Editing an antibody Fv against a DUF2442 domain-containing protein

On the DUF2442 domain-containing protein from Thiodictyon, this antibody covers a strand bearing aspartate, tyrosine and histidine, along with nearby helices and loops. All structures and binding effects here are inferred by computation, not measured.

Target: MTGSVKGKAVHFDDRFLHVELEDGRIISTPMLWYTDLQSATMRELKNCVFICHGTGIEWPDLDYHLSIESMLAFHSERQAA

Starting design: VH: QVQLVQSGAEVKKPGSSVKVSCKASGGTFKTYIISWVRQAPGQGLEWMGWISVRSGKTNYAQKFQGRVIITADESSNTAYMELNSLKSEDTAVYYCAKILSEGPKSPPYDHLTGFSIWGQGTMVTVSS VL: DIVLTQTPLSLPVSLGDQASISCRSSQSLVDSNGNTYLHWYLQKPGQSPKLLIYKASNHYSGVPDRFSGSGSGTDFTLKISRVEAEDLGVYFCSQTFQSPSITFGAGTKLELK

The predicted pose of the binder on its target:
């Protein structure tokens, strides 16, 4: 099975970032994963839009982008030297 | 809104040093990678180096290795670039710029993205 | 260091023209995951550079739809479908694949005929 992970809605609560997908799934990951989001105001957090044909989320006020696919994986990518 | 505001223009003599500041506002400074790029009058862009604020790790272009020192101060949300042993060919506008943040991974990254937010630039003139 | 060669160095246009700017890399800018680390900036006279396109084809926030980036590997193109006066200035490509050895192209000046 193939296909890009596309979001249609973003929600927050005290502990989780929730992304509702076009295929009906909901991805929920701990808010504490997102250091760039921790100190943001509610206005800044609510000002987010989908990018890259629905596969990413941007927060313009924070200059921060999130790949929805990355929410599903624990990243093991090498750090830049 | 994330913004970078730089210190004012400087006039320096050959052999001296200059230290340019870059104050960030908005967002979360400790997650930033701040890069320094210069532009001589009428010329293109030349990358000098960057710092990961979180780790303190720096990387410098080979041309500036040994002459440039890039630092960051989390308490003041300010990055600094010091260029030593100034020569007339160091006359340029010096920019700080923030690397576009991509989550959930925090810096440092295997490969950086583009420079999304730029300071206004600081003119440094080196003349006798 | 990775060399980026931009062509043309000067591109005279009339408003409303289509414009196409090329950036060629001395080596591939694609990582093992298929991500491309080539970015486009516009510097208007007297201003700081501004990011237009990141990772070859993605619009940065607020960038008009008339801009498009394409290409993979070593050959990249920035297109402007209908040039407006606010688009005039110098366009730079930049690679961030070989960090810590970031480089820029020499620039392409988009100017009125």
């Amino acid at each position: 099975m193939t296909g890009s992970v596309k979001g249609k809605a973003v929600h927050f609560d005290d502990r989780f970032l929730h992304v509702e997908l076009e295929d009906g799934r909901i991805i929920s990951t701990p808010m504490l994963w997102y250091t760039d989001l921790q100190s943001a105001t509610m206005r800044e957090l609510k000002n987010c839009v989908f990018i890259c044909h629905g596969t990413g989320i941007e927060w313009p006020d924070l200059d921060y982008h999130l790949s929805i696919e990355s929410m599903l994986a624990f990243h093991s990518e090498r750090q830049a030297a | 809104q994330v913004q970078l505001v730089q210190s004012g223009a400087e006039v320096k003599k050959p052999g001296s040093s200059v230290k340019v500041s870059c104050k960030a506002s908005g967002g979360t400074f400790k997650t930033y990678i701040i890069s320094w790029v210069r532009q001589a009058p009428g010329q293109g862009l030349e990358w000098m180096g960057w710092i990961s604020v979180r780790s303190g790790k720096t990387n410098y272009a080979q041309k500036f290795q040994g002459r440039v020192i890039i630092t960051a101060d989390e308490s003041s949300n300010t990055a600094y670039m010091e260029l030593n042993s100034l020569k007339s060919e160091d006359t340029a506008v010096y920019y700080c710029a923030k690397i576009l943040s991509e989550g959930p991974k925090s810096p440092p990254y295997d490969h950086l993205t583009g420079f999304s937010i730029w300071g206004q630039g600081t003119m440094v003139t080196v003349s006798s | 260091d990775i060399v980026l060669t931009q062509t043309p160095l000067s591109l005279p246009v009339s408003l409303g023209d289509q414009a196409s700017i090329s950036c060629r890399s001395s080596q591939s800018l694609v990582d093992s995951n298929g991500n491309t680390y080539l970015h486009w900036y516009l510097q208007k006279p007297g201003q700081s550079p501004k990011l237009l396109i990141y990772k070859a084809s993605n619009h940065y926030s607020g960038v008009p739809d008339r801009f498009s980036g394409s290409g993979s590997g070593t050959d990249f193109t920035l297109k402007i479908s209908r040039v407006e006066a606010e688009d005039l200035g110098v366009y730079f490509c930049s690679q961030t694949f070989q960090s810590p050895s970031i480089t820029f192209g020499a620039g392409t000046k988009l100017e009125l005929k």

Numbering is sequential along each chain. Initially, CDR-H3 lies against target D63, Y64 and H65, CDR-H1 meets target T35, D36 and S39, and two light-chain tyrosines reach the strand.

1. What do heavy-chain G103D and S106R do alongside light-chain Y54V and S61F? Result: Computed binding goes down. The framework valine loses tyrosine's hydrogen bond and packing with target H65. That loss may outweigh the new contacts of heavy-chain D103 with target L66 and S67, and of light-chain F61 with target E58 and P60.

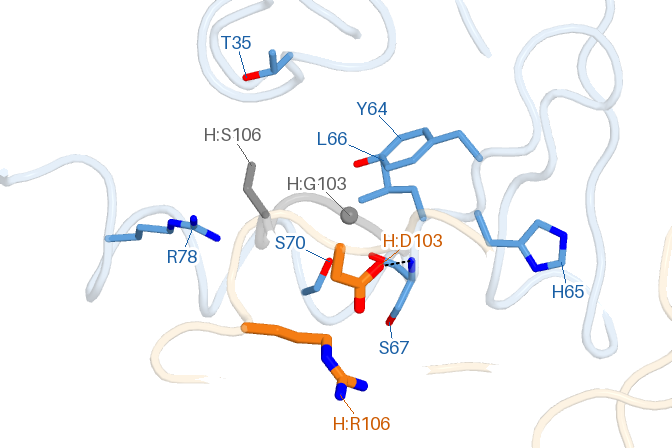
Heavy-chain G103D and S106R near target H65, L66 and S70, with old side chains gray, new ones orange and target residues blue. Here and below, any dashes link polar atoms that lie close in one sampled model; the description keeps to bonds found in a majority of the models.

2. How do heavy-chain P104V and Y109W fare in CDR-H3? Result: Predicted binding is weaker. Proline rests against target Y34, L66 and S70, whereas valine meets W33, Y34 and F74. The tryptophan makes no lasting contact. Proline's ring may help hold the loop's shape.

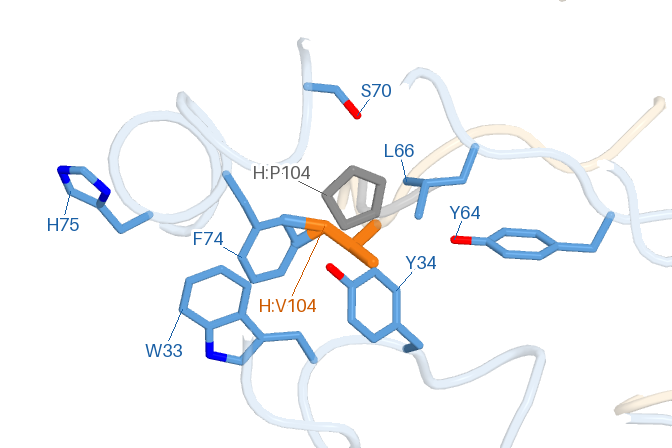
Heavy-chain P104V beside target W33, Y34 and F74.

3. What follows from heavy-chain L100Y, P108A and Y109F with light-chain Y54S? Result: The set is predicted to be very damaging. Heavy-chain Y100 keeps leucine's contacts with target D63 and H65, while positions 108 and 109 stay off the interface. The short serine gives up target H65, and heavy-chain K98 loses its bond to the backbone of target D63. Both losses plausibly contribute.

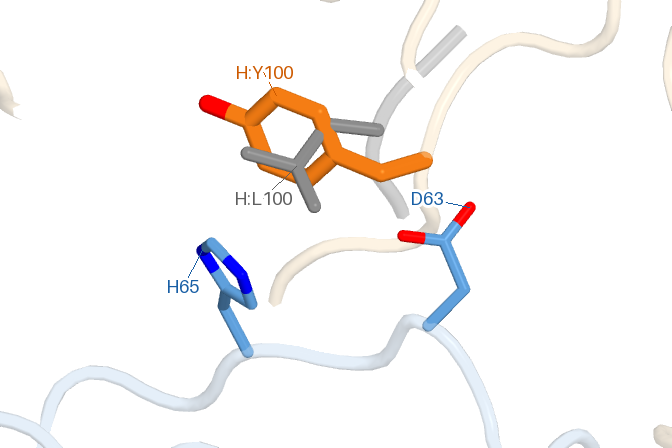
Heavy-chain L100Y beside target D63 and H65.

4. What if heavy-chain L100N and S101D accompany light-chain Y54L and N58Y? Result: Computed binding goes down sharply. The first three positions, formerly seated on the target strand, now only graze it. The antibody shifts, and heavy-chain G103 loses its backbone bond to target H65. Light-chain Y58 gains packing against target C52 and H53, apparently too little to compensate.

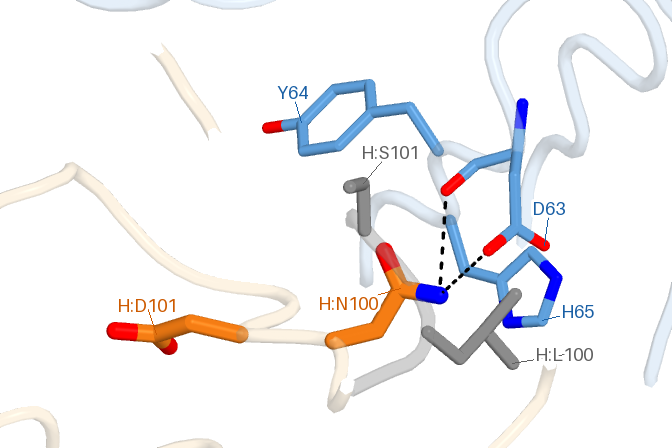
Heavy-chain S101D and L100N by target D63, Y64 and H65, with the old binder overlaid on the new pose.

5. Do heavy-chain K57I and light-chain P100D make a difference? Result: They are predicted to be harmful. Neither position, in CDR-H2 and CDR-L3 respectively, holds the target before or after, so the contacts leave this unexplained.

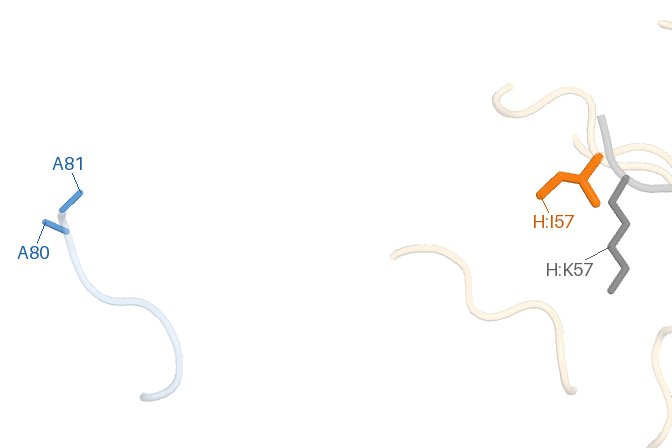
Heavy-chain K57I with target A80 and A81.

6. How does a candidate with heavy-chain G27Y and K98H compare? Result: Predicted binding is far weaker, and the antibody cannot be placed reliably. In the working design, the CDR-H3 lysine forms a salt bridge with target D63 and bonds to its backbone. Histidine, shorter and mostly neutral, probably cannot do both. Tyrosine may also crowd the space near target S39 and L62.

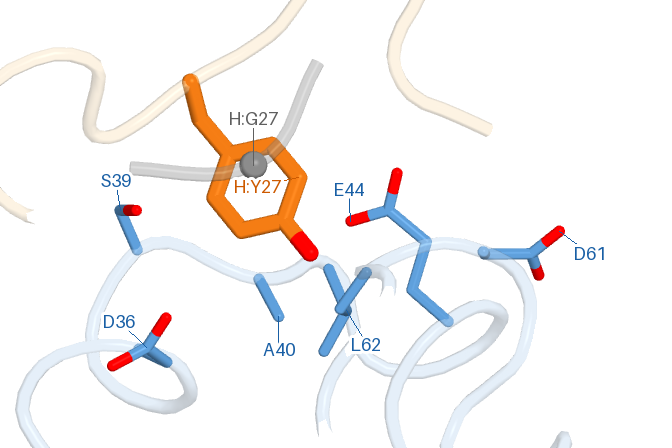
Heavy-chain G27Y near target S39, D61 and L62, overlaid on the earlier design's pose.

7. What comes of heavy-chain K30L, I99L, Y109H and S116A? Result: Computed binding goes down steeply. Positions 30 and 109 have no stable target contact, and 99 only brushes target D63 either way. Alanine removes the serine hydroxyl that bonds to that aspartate, a likely cost, though not one tested alone.

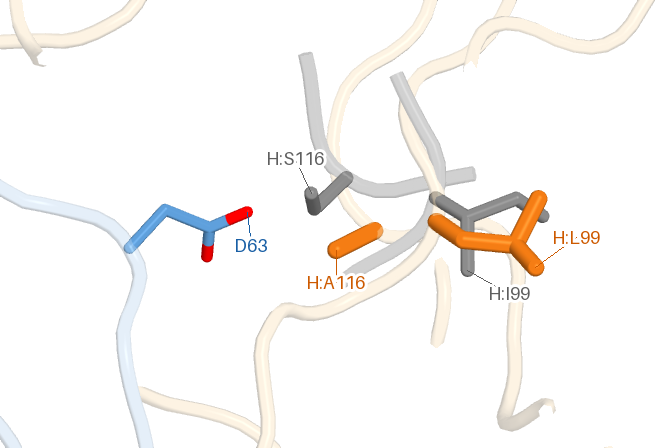
Heavy-chain S116A and I99L around target D63.

8. What happens with heavy-chain K98R and D110A plus light-chain Y60N and S99D? Result: The combination is predicted to be very harmful, leaving no dependable placement. Of the replaced residues, only heavy-chain K98 and light-chain Y60 hold the target, both at D63. Arginine keeps the charge but changes the geometry, and asparagine may lack tyrosine's reach.

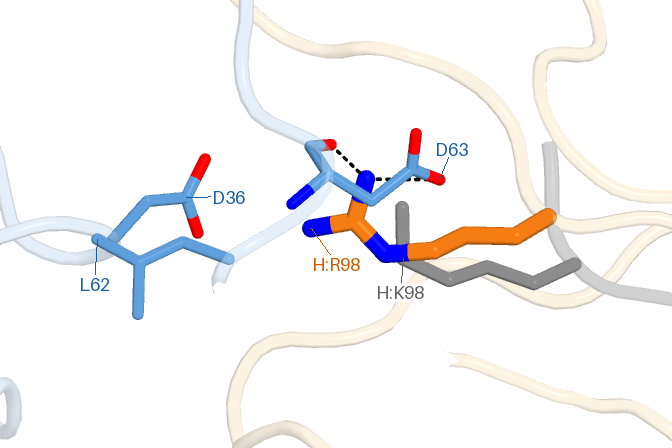
Heavy-chain K98R with target D36, L62 and D63.

9. What is the effect of heavy-chain T28I with light-chain H59F? Result: Predicted binding is stronger, and both edits enter the working design. In CDR-H1, isoleucine trades threonine's hydrogen bond to target S39 for packing against S39, A40 and L62, a partly nonpolar patch that seems to suit it. The phenylalanine only skims target C52 and H65. Heavy-chain G27 and S101 gain backbone bonds to target D61 and D63, respectively, and heavy-chain R54 gains a salt bridge to target D36 as heavy-chain T31 loses its hydrogen bond there. Neither edit can be credited alone.

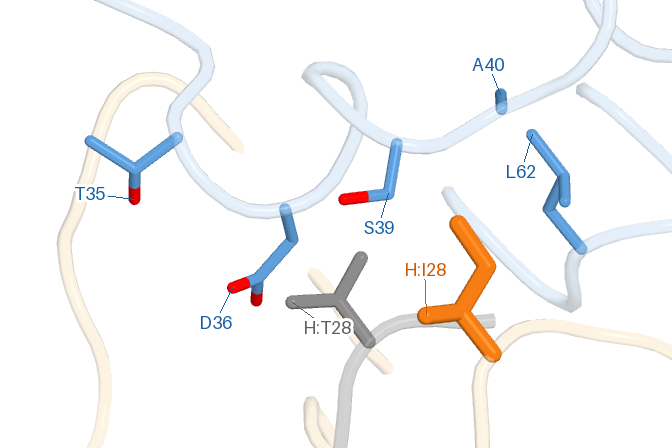
Heavy-chain T28I beside target S39, A40 and L62.

10. Where do heavy-chain R54N, P104Y, P107H and S116E lead? Result: Computed binding goes down greatly, with no trustworthy arrangement of the complex. Asparagine cannot keep the salt bridge to target D36, and glutamate may repel target D63. Tyrosine may overfill proline's seat, now among target W33, Y34, S70 and F74. Heavy-chain P107 has no regular contact to lose.

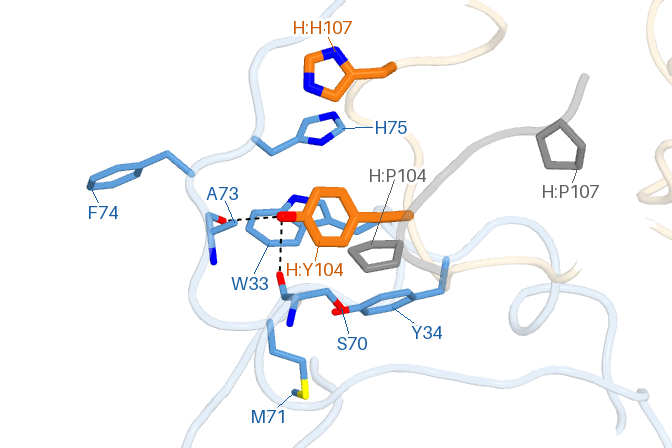
Heavy-chain P104Y and P107H near target W33, Y34 and F74.

11. How do heavy-chain S101W and P104M perform? Result: The pair is predicted to be severely damaging, and its placement is uncertain. The serine lies against target Y64 while its backbone pairs with D63 and H65. Tryptophan's bulk could disrupt that close approach, and methionine lacks proline's rigidity.

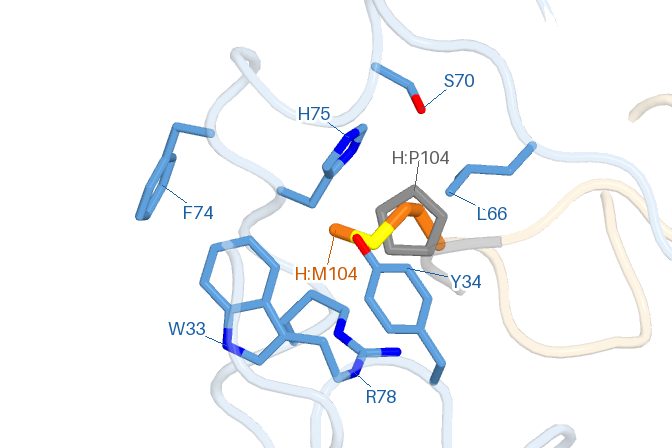
Heavy-chain P104M among target W33, Y34, S70 and F74.

12. What about heavy-chain S101D and light-chain Y54L on their own? Result: Predicted binding is weaker. Aspartate keeps serine's backbone bonds but sits close to the like-charged target D36. Leucine loses the hydrogen bond and most packing with target H65. Either change could be responsible.

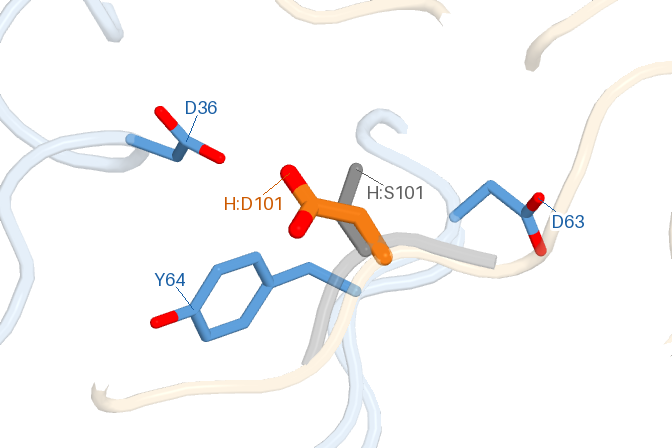
Heavy-chain S101D with target D36, D63 and Y64.

13. How does the design respond to heavy-chain G27V, S101W and P104Y with light-chain S61G? Result: Predicted binding is much weaker, and no reliable pose emerges. The heavy-chain edits add bulk at close contacts with target D61, Y64 and Y34, which suggests crowding. Glycine also removes the serine side chain that now bonds to target E58.

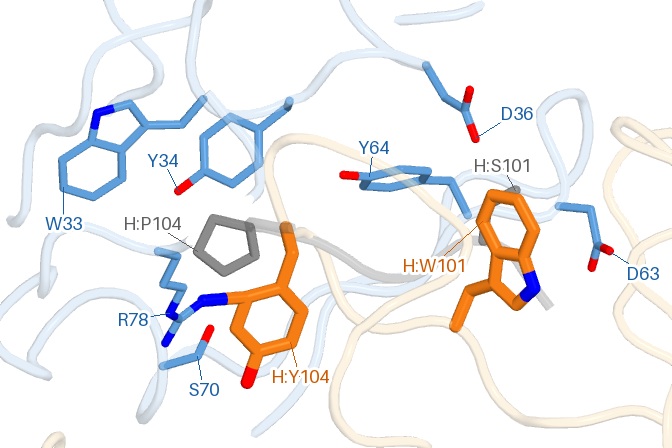
Heavy-chain P104Y and S101W near target W33, Y34, D63 and Y64.

14. What do heavy-chain I28R and L100V bring? Result: Computed binding goes down. Arginine bonds to the backbone of target T35 but abandons isoleucine's patch, while the shorter valine keeps target H65 and loses D63. The links from heavy-chain G27 and R54 to target D61 and D36 also disappear.

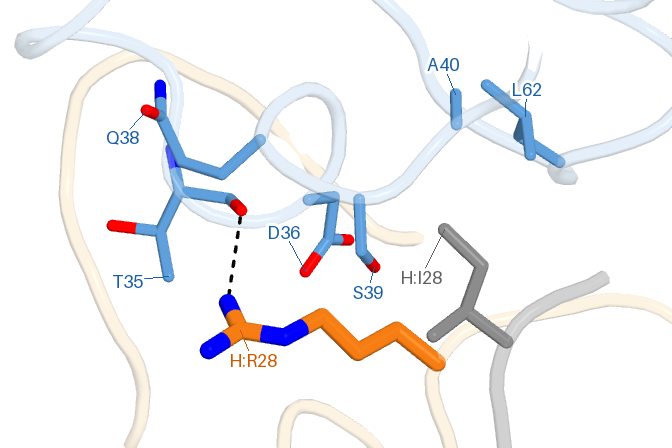
Heavy-chain I28R near target T35, S39, A40 and L62.

15. How do heavy-chain Y32F, E102V, S106P and F115M turn out? Result: They are predicted to be advantageous, and all join the working design. Positions 32 and 115 stay off the target, valine brushes target Y64 and H65 as glutamate does, and proline newly grazes target F74. These contacts explain little, although a stiffer, less acidic CDR-H3 might help.

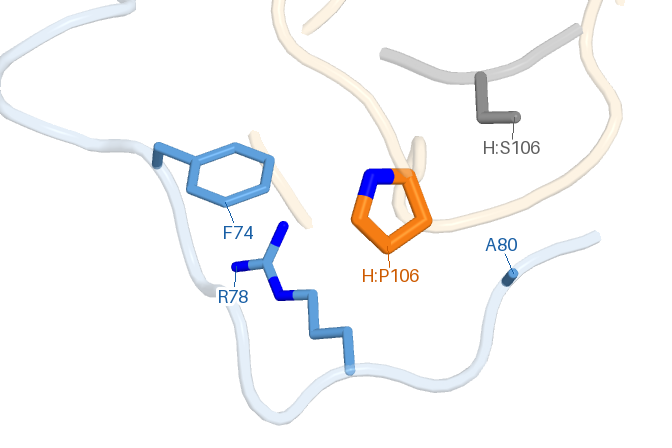
Heavy-chain S106P near target F74, R78 and A80, with the old binder overlaid on the new pose.

The best design is candidate 15, with far stronger predicted binding than the start. It carries heavy-chain T28I, Y32F, E102V, S106P and F115M, plus light-chain H59F.

Final design: VH: QVQLVQSGAEVKKPGSSVKVSCKASGGIFKTFIISWVRQAPGQGLEWMGWISVRSGKTNYAQKFQGRVIITADESSNTAYMELNSLKSEDTAVYYCAKILSVGPKPPPYDHLTGMSIWGQGTMVTVSS VL: DIVLTQTPLSLPVSLGDQASISCRSSQSLVDSNGNTYLHWYLQKPGQSPKLLIYKASNFYSGVPDRFSGSGSGTDFTLKISRVEAEDLGVYFCSQTFQSPSITFGAGTKLELK

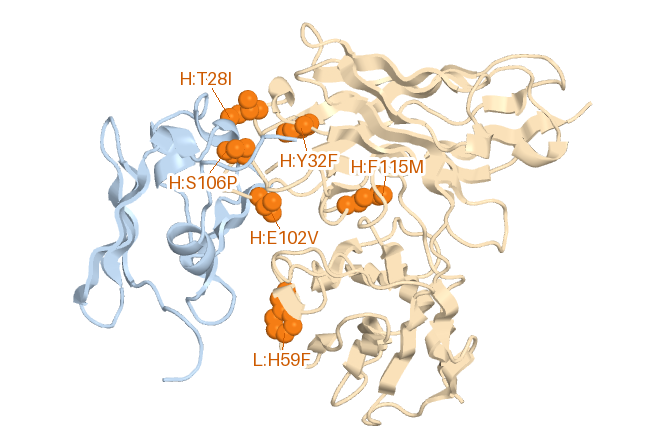
The final complex, with the target pale blue, the binder pale orange and side chains that differ from the start as orange spheres.

Because the edits come in groups, preferences at single positions remain inferences. The predictions favor surrounding target D63 with the charge of heavy-chain K98 and the hydroxyls of heavy-chain S116 and light-chain Y60. At target H65, they favor heavy-chain L100 and the aromatic, hydrogen-bonding light-chain Y54. Elsewhere on the heavy chain, they favor small S101 and G103 for backbone pairing, compact P104 against the target's aromatic residues, nonpolar I28 by target A40 and L62, and positive R54 and K105 by target D36. They disfavor bulk at heavy-chain 101 and 104, acidic side chains near target D36 or D63, and shorter replacements for light-chain Y54.